# Side-chain substitutions in a minibinder against a bacterial four-helix bundle protein

The target was a bacterial four-helix bundle protein.

Target sequence: MTPQELRARTKRFAIDIVKIARSVPREWYVRVIGGQLLRAGTAVAANYRVCCRARSDREFCAKMGVVVEESDESQLWLELLAVAHSRMNTSEYRRVMKEAAELTAIFTASHSTAKANLQRRARERVRKRSQNAQGSSS

Starting binder sequence: SAVAAVRDEVRDILRTAPGSGDPEAVIERGRAIRREVRRLIRVSPESDLPELLTLHQQLSDLIAAEYAR

Here is the predicted structure of the unmutated complex.
């Protein structure tokens, strides 16, 4: 999946979240969860765009960690709303819940890869410095 | 309890954040506590949810305020 395709997918997810948040009933409990869902779900798209503009592997890894957090949080709020107000649990709602889970899995894998890349580069720098130190110490 | 521990952590970070000179450290700590609150939301009885949801919102507001600094 290309970054362009994933930007489009996260934008559609954010739009679906906005629609869900607008339909949340006014009960204080449901409204609190809906507000938090709105913030987290739209932040997935916003922070993924930031990842796409990262200027270093370290920046990409840090921003991807935020995207993982926001997608996992969105998934939690969707699950709670389905229980708190069962009338929201339509086939369209369940599609969005599945999308949240899939996006969380995708971003978790991308974040793990980004961390592994940073660790590999750090080990190479240490190895290179040890070789230089041994060559120059005699 | 785990809920009492996160309640104390949230109380502490809200008290100490205004005097901190390091917004990044506050944000990092706030995200860590907020992550623990979400874990508790998944496993705690329904009677704890109102408090846990309030704690989560307070941390989200704190993190947003620190980004604005």
């Amino acid at each position: 999946m290309t970054p362009q395709e994933l930007r489009a997918r996260t934008k559609r997810f954010a739009i679906d979240i906005v629609k869900i948040a607008r339909s949340v009933p006014r009960e204080w409990y449901v409204r609190v969860i809906g507000g938090q869902l709105l913030r987290a779900g739209t932040a997935v798209a916003a922070n993924y765009r930031v990842c796409c503009r990262a200027r270093s592997d370290r920046e990409f890894c840090a921003k991807m960690g935020v995207v993982v957090e926001e997608s996992d949080e969105s998934q939690l709020w969707l699950e709670l709303l389905a229980v708190a107000h069962s009338r929201m649990n339509t086939s369209e709602y369940r599609r969005v819940m599945k999308e949240a889970a899939e996006l969380t899995a995708i971003f978790t894998a991308s974040h793990s890869t980004a961390k592994a890349n940073l660790q590999r580069r750090a080990r190479e720098r240490v190895r290179k410095r040890s070789q230089n130190a041994q060559g120059s110490s005699s | 309890s785990a809920v009492a521990a996160v309640r104390d952590e949230v109380r502490d970070i809200l008290r100490t954040a205004p005097g901190s000179g390091d917004p990044e450290a506050v944000i990092e700590r706030g995200r860590a506590i907020r992550r623990e609150v979400r874990r508790l939301i998944r496993v705690s009885p329904e009677s704890d949810l109102p408090e846990l949801l309030t704690l989560h919102q307070q941390l989200s507001d704190l993190i947003a305020a620190e980004y604005a600094r």

All structures and outcomes described here are model predictions, and none was tested experimentally.

## 1. R38S, E46F and L49I

Binder Arg38, in helix 2, formed salt bridges with target Glu69 and Glu73 and lay against Leu76; binder Glu46 and Leu49, in helix 3, had no stable contacts. Against the target, the R38S/E46F/L49I variant was predicted to perform far worse than its parent, the starting design. Ser38 hydrogen-bonded to target Glu73, while Phe46 and Ile49 met target Tyr29. The lost salt bridges or crowding near Tyr29 could have been responsible, but the substitutions were not separated.

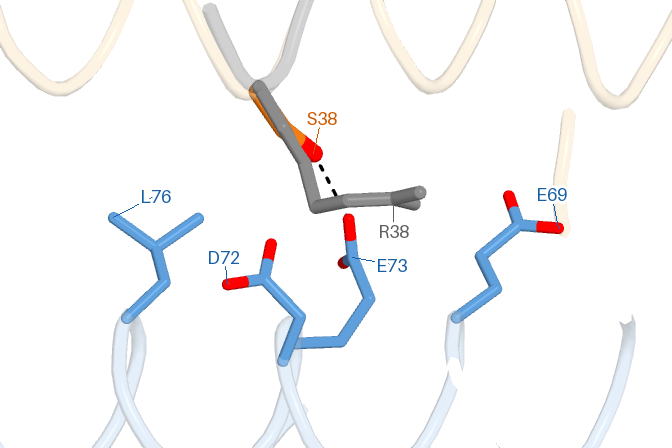
R38S near target Glu69, Asp72, Glu73 and Leu76, with the old side chain gray, the new one orange and target residues blue. Each close-up shows one of several predicted models, with close polar atoms joined by dashes; some don't hold up in repeat predictions, and the text doesn't count them.

## 2. R34H

Binder Arg34, in helix 2, paired with target Glu69 but sat near the like-charged Arg39. R34H weakened predicted affinity. His34 only grazed target Glu73, suggesting that the lost salt bridge had outweighed any repulsion.

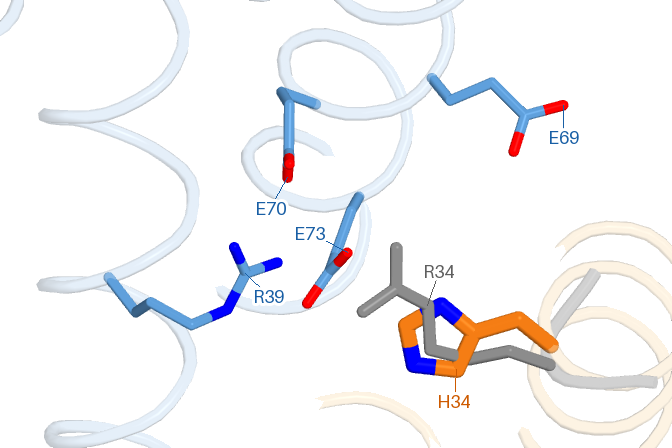
R34H near target Arg39, Glu69, Glu70 and Glu73.

## 3. R42K, L53V and H56F

Binder Arg42 formed salt bridges with target Asp72 and Glu79. In helix 3, binder Leu53 lay against target Ile33 and Trp77, while binder His56 hydrogen-bonded to target Gln36 and touched Glu73 and Trp77. Together, R42K, L53V and H56F appeared to leave predicted affinity far lower. No reliable binding arrangement emerged. Phenylalanine could not have preserved the histidine's hydrogen bond, although any of the substitutions might have contributed.

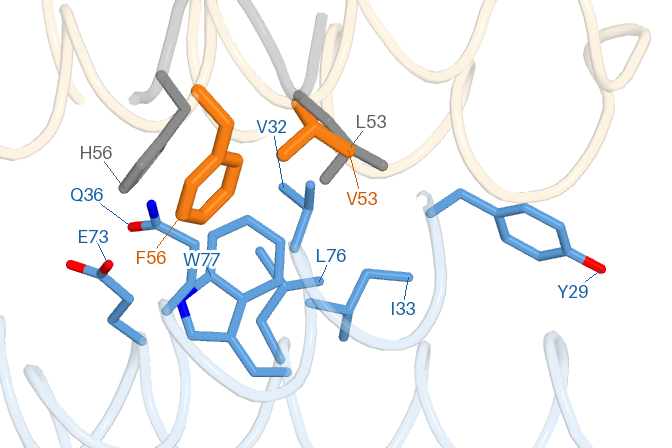
H56F and L53V near target Ile33, Gln36, Glu73 and Trp77.

## 4. R31Y, R42H and L49M

Binder Arg31, in helix 2, touched target Val66 and paired with Glu69; binder Arg42 engaged target Asp72 and Glu79, and binder Leu49 had no steady partner. The R31Y/R42H/L49M variant performed far worse than the parent in the model. It could not be placed with confidence, plausibly because it had lost positive charges facing the acidic surface.

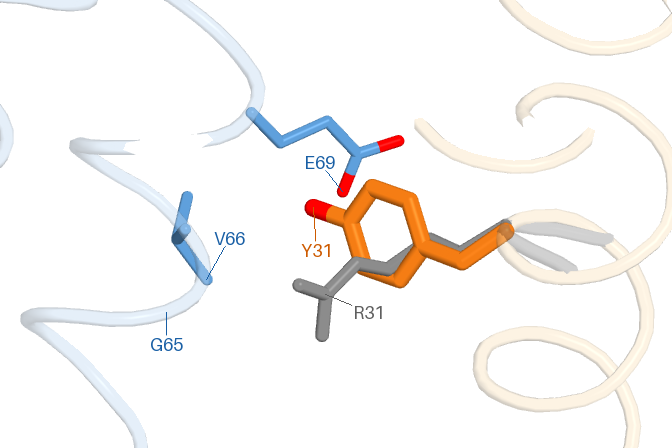
R31Y near target Val66 and Glu69, with the variant superimposed on the parent's pose.

## 5. L53F

Besides touching target Ile33 and Trp77, binder Leu53 made a backbone hydrogen bond to Gln36. L53F sharply weakened predicted affinity. Phe53 kept these contacts and also reached target Leu80, while binder Arg38 no longer rested against target Glu69. The ring may have been too bulky for the helices to seat well.

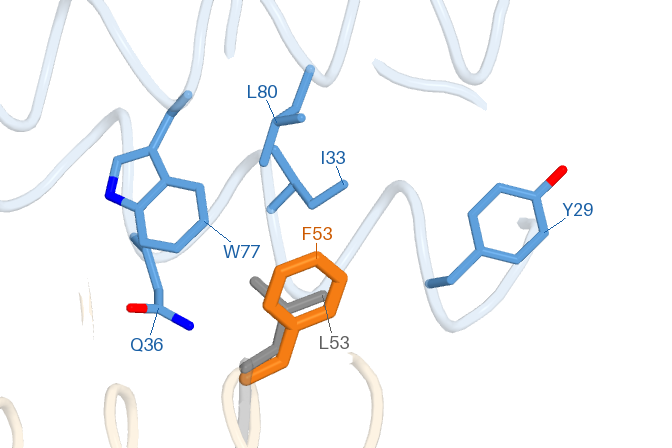
L53F near target Tyr29, Ile33, Trp77 and Leu80.

## 6. R34K and L53F

Binder Arg34 paired with target Glu69, and binder Leu53 lay against target Ile33 and Trp77. R34K with L53F seemed to leave computed affinity much lower. The binder's position was uncertain. Because L53F had been damaging alone, little could be inferred about the lysine.

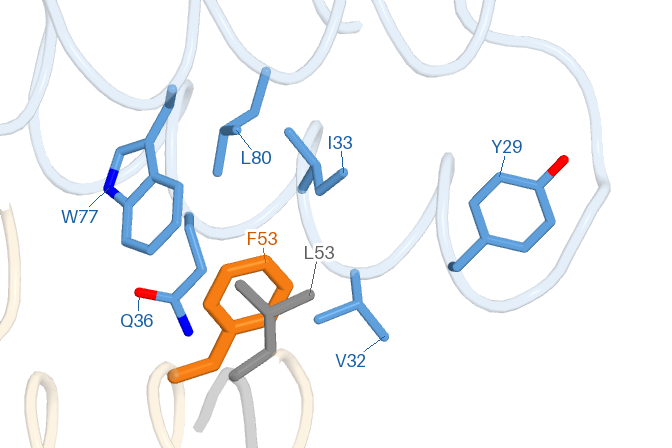
L53F near target Ile33, Gln36, Trp77 and Leu80.

## 7. R42A and L53N

Binder Arg42 reached target Asp72, Leu76 and Glu79, while binder Leu53 covered target Ile33 and Trp77. The R42A/L53N variant was predicted to fare far worse than the parent. No dependable complex was obtained. Alanine could form no salt bridge, and asparagine brought a polar amide to a hydrophobic patch; either might have been costly.

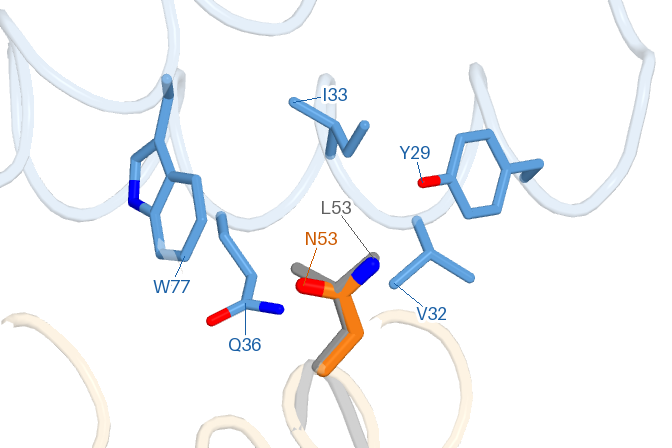
L53N near target Ile33, Gln36 and Trp77, with the variant overlaid on the parent's pose.

## 8. R31Y, P50V and Q57M

Binder Arg31 paired with target Glu69; in helix 3, binder Pro50 touched target Trp28, and binder Gln57 touched target Gln36. R31Y, P50V and Q57M jointly weakened predicted affinity. Tyr31 met target Glu69 without a salt bridge, Val50 had no stable partner, and Met57 reached target Val32. Binder Ile41 and Leu53 also parted from target Trp77 and Ile33, respectively, suggesting a generally looser interface.

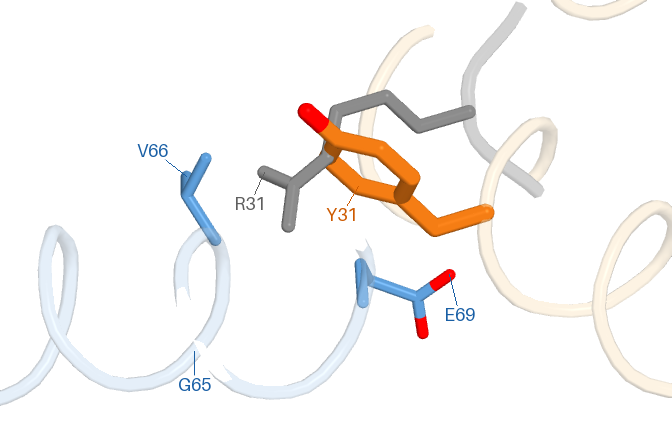
R31Y near target Gly65, Val66 and Glu69.

## 9. H56I

Binder His56 hydrogen-bonded to target Gln36 and rested against Glu73 and Trp77. H56I appeared to leave predicted affinity far lower. The model could not settle on a complex. A branched, nonpolar side chain probably suited this partly polar site poorly.

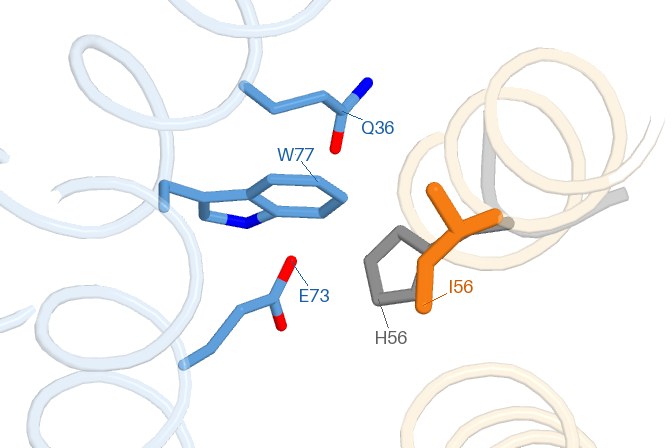
H56I near target Gln36, Glu73 and Trp77.

## 10. L53V

Binder Leu53 contacted target Ile33, Gln36 and Trp77. Against the target, the L53V variant was predicted to perform better than the parent, and it became the new parent. Val53 exchanged target Ile33 for Tyr29, keeping Trp77 and the backbone hydrogen bond to Gln36. Binder Pro50 also reached target Tyr29, although binder Arg38 released target Glu69. The smaller side chain may have let helix 3 seat more comfortably, which implicated R42K or H56F in the loss seen in variant 3.

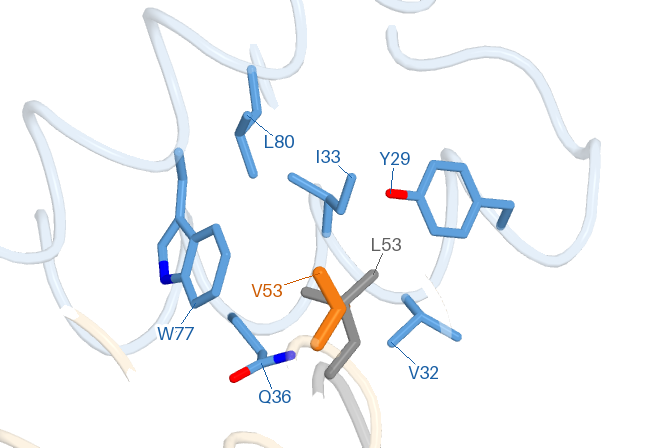
L53V near target Tyr29, Ile33, Gln36 and Trp77.

## 11. R31I, R38K and L49A

In the new parent, binder Arg31 paired with target Glu69, binder Arg38 paired with target Asp72 and Glu73, and binder Leu49 brushed target Tyr29 and Leu80. R31I, R38K and L49A together greatly weakened predicted affinity. No trustworthy placement was found. Removing the charge at position 31 was one possible cause, though it was not isolated.

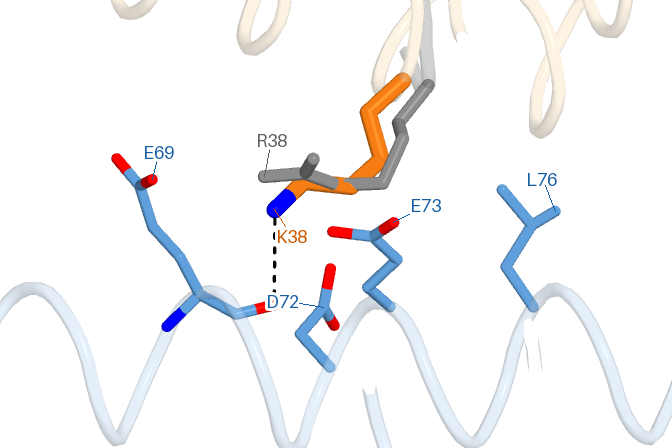
R38K near target Glu69, Asp72, Glu73 and Leu76.

## 12. D61F

Binder Asp61, in helix 3, had no steady contact with the target. D61F seemed to leave predicted affinity about where it was, and the parent was kept. Phe61 likewise found no partner, so its hydrophobic surface presumably went unused.

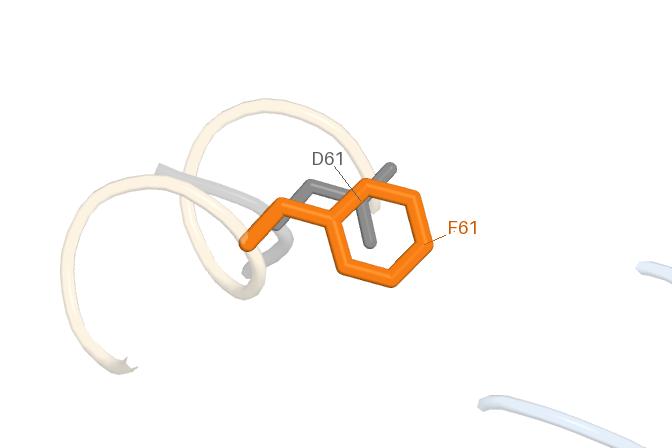
D61F, with no target residue close enough to be drawn.

## 13. R34P

Binder Arg34 now lay near target Arg39 without its earlier salt bridge. The R34P variant performed on par with the parent in the model and was not retained. Pro34 made no stable contact; binder Arg38 regained target Glu69 but released Asp72, and binder Arg31 lost its bridge to target Glu69. Relief of repulsion may have offset the losses and proline's usual cost to a helix.

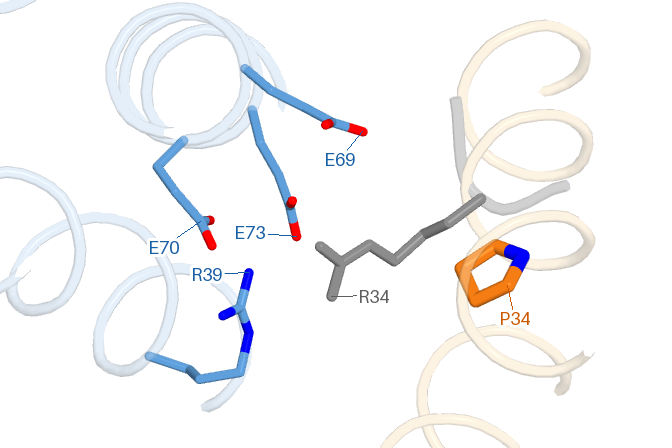
R34P near target Arg39, Glu69, Glu70 and Glu73.

## 14. R38Y

Binder Arg38 formed salt bridges with target Asp72 and Glu73 and lay against Leu76. R38Y strongly weakened predicted affinity. The binding mode was unresolved, perhaps because a rigid ring fitted poorly among the carboxylates.

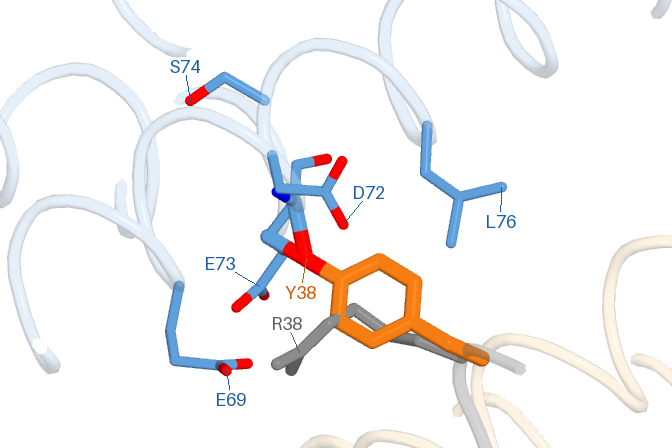
R38Y near target Glu69, Asp72, Glu73 and Leu76.

## 15. A5E

Binder Ala5, in helix 1, made no lasting contact with the target. A5E appeared to leave computed affinity unchanged and was not carried forward. Glu5 was probably too remote from the interface for its charge to matter.

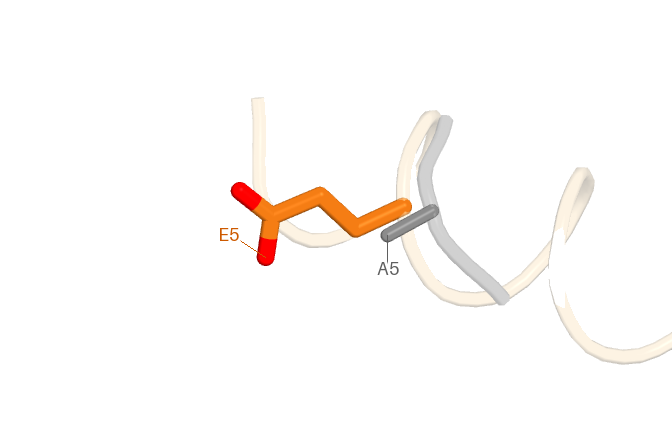
A5E, with no target residue within drawing range.

## 16. L49V, T54I and E66A

In helix 3, binder Leu49 only brushed target Tyr29 and Leu80, and binder Thr54 and Glu66 had no steady partners. The L49V/T54I/E66A variant was predicted to outperform the parent and replaced it. Val49 settled against target Leu80 and Ile54 against target Trp28, while Ala66 remained out of contact. Broader hydrophobic coverage was a likely explanation, but no single substitution could be credited.

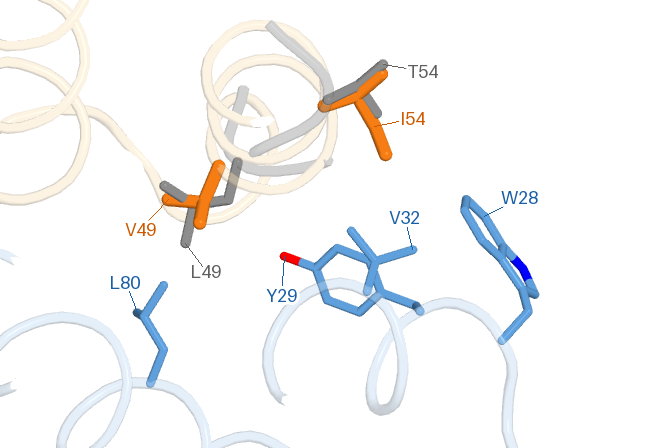
L49V and T54I near target Trp28, Tyr29, Val32 and Leu80.

## 17. R38Y in the new parent

Binder Arg38 still engaged target Asp72, Glu73 and Leu76. R38Y again greatly weakened predicted affinity. The binder shifted, with Tyr38 hydrogen-bonding to the backbone of target Leu76 and lying against Leu76 and Leu80. Binder Arg35 lost its salt bridge to target Glu69, and binder Ile41 left target Leu76. The ring apparently found room only by displacing other contacts.

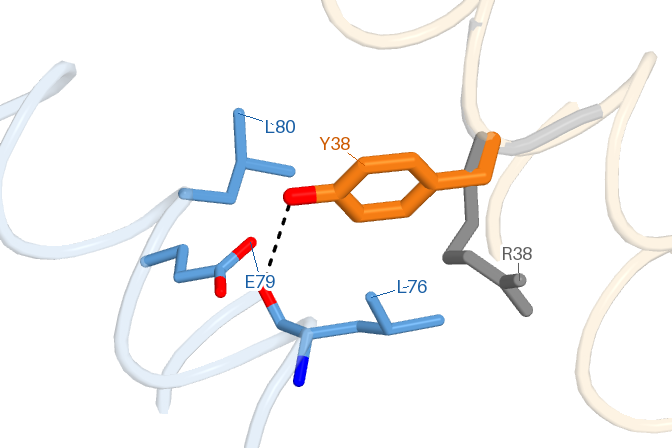
R38Y near target Leu76, Glu79 and Leu80, with the parent superimposed on the new pose.

## 18. R38S and H56S

Binder Arg38 paired with target Asp72 and Glu73, while binder His56 hydrogen-bonded to target Gln36 and touched Glu73 and Trp77. R38S with H56S seemed to leave predicted affinity higher, and this variant became the parent. Ser38 hydrogen-bonded to target Glu73, and Ser56 kept contact with target Trp77. Binder Arg31 and Arg34 gained salt bridges to target Glu70 and Glu69, respectively, although binder Val53 and Gln57 released target Gln36. Smaller polar side chains may have eased crowding while neighboring arginines took over the charge pairing. Since R38S had also appeared in the unfavorable variant 1, it could not be credited alone.

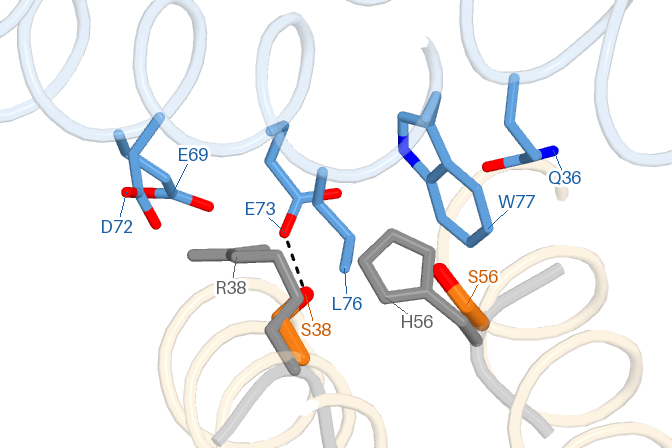
H56S and R38S near target Gln36, Asp72, Glu73 and Trp77.

## 19. A64L

Binder Ala64, in helix 3, had no stable target contact. The A64L variant was predicted to perform about as well as the parent, which was kept. Leu64 also found no steady partner, so the added bulk probably contributed little.

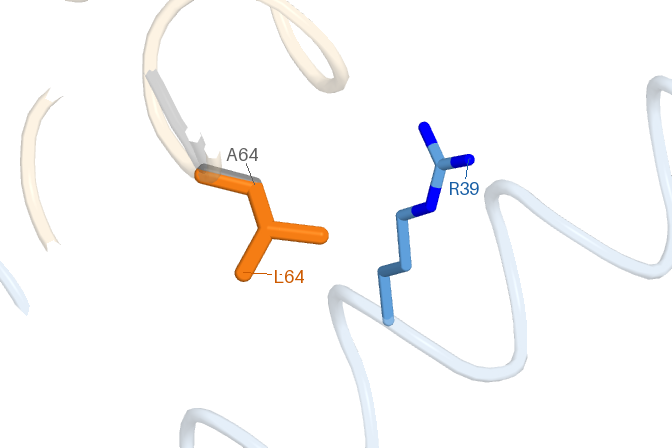
A64L near target Arg39.

## The final design and the target's preferences

The best design was variant 18, which carried R38S, L49V, L53V, T54I, H56S and E66A. It was predicted to bind far better than the starting design, through a confidently modelled interface.

Final binder sequence: SAVAAVRDEVRDILRTAPGSGDPEAVIERGRAIRREVSRLIRVSPESDVPELVILSQQLSDLIAAAYAR

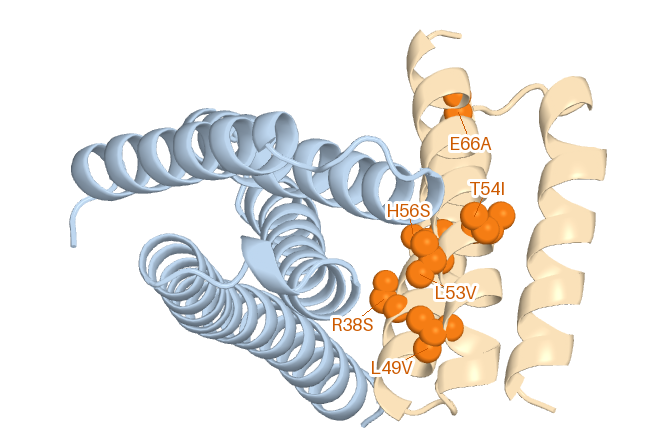
The final complex, with the target pale blue, the binder pale orange and side chains that differ from the start as orange spheres.

The predictions favored positive charge along binder helix 2, with Arg31, Arg34 and Arg35 facing target Glu69 and Glu70, and Arg42 pairing with target Asp72. Every variant that replaced Arg31 or Arg42 fared worse, though always alongside other substitutions.

On the target's hydrophobic patch, the predictions favored compact nonpolar side chains. Binder Ile41 covered target Leu76, Trp77 and Leu80; binder Pro50 and Val53 met target Tyr29, with Val53 also touching Trp77; and binder Ile54 reached target Trp28 and Val32. Between the acidic and hydrophobic regions, small polar serines at binder positions 38 and 56 were favored as a pair, and binder Ser60 hydrogen-bonded to target Gln36.

Substitutions at binder positions 5, 61 and 64 made little difference. The clearest choices to avoid, according to the predictions, were aromatic rings at binder positions 38 and 53, isoleucine at 56 and, less severely, histidine at 34.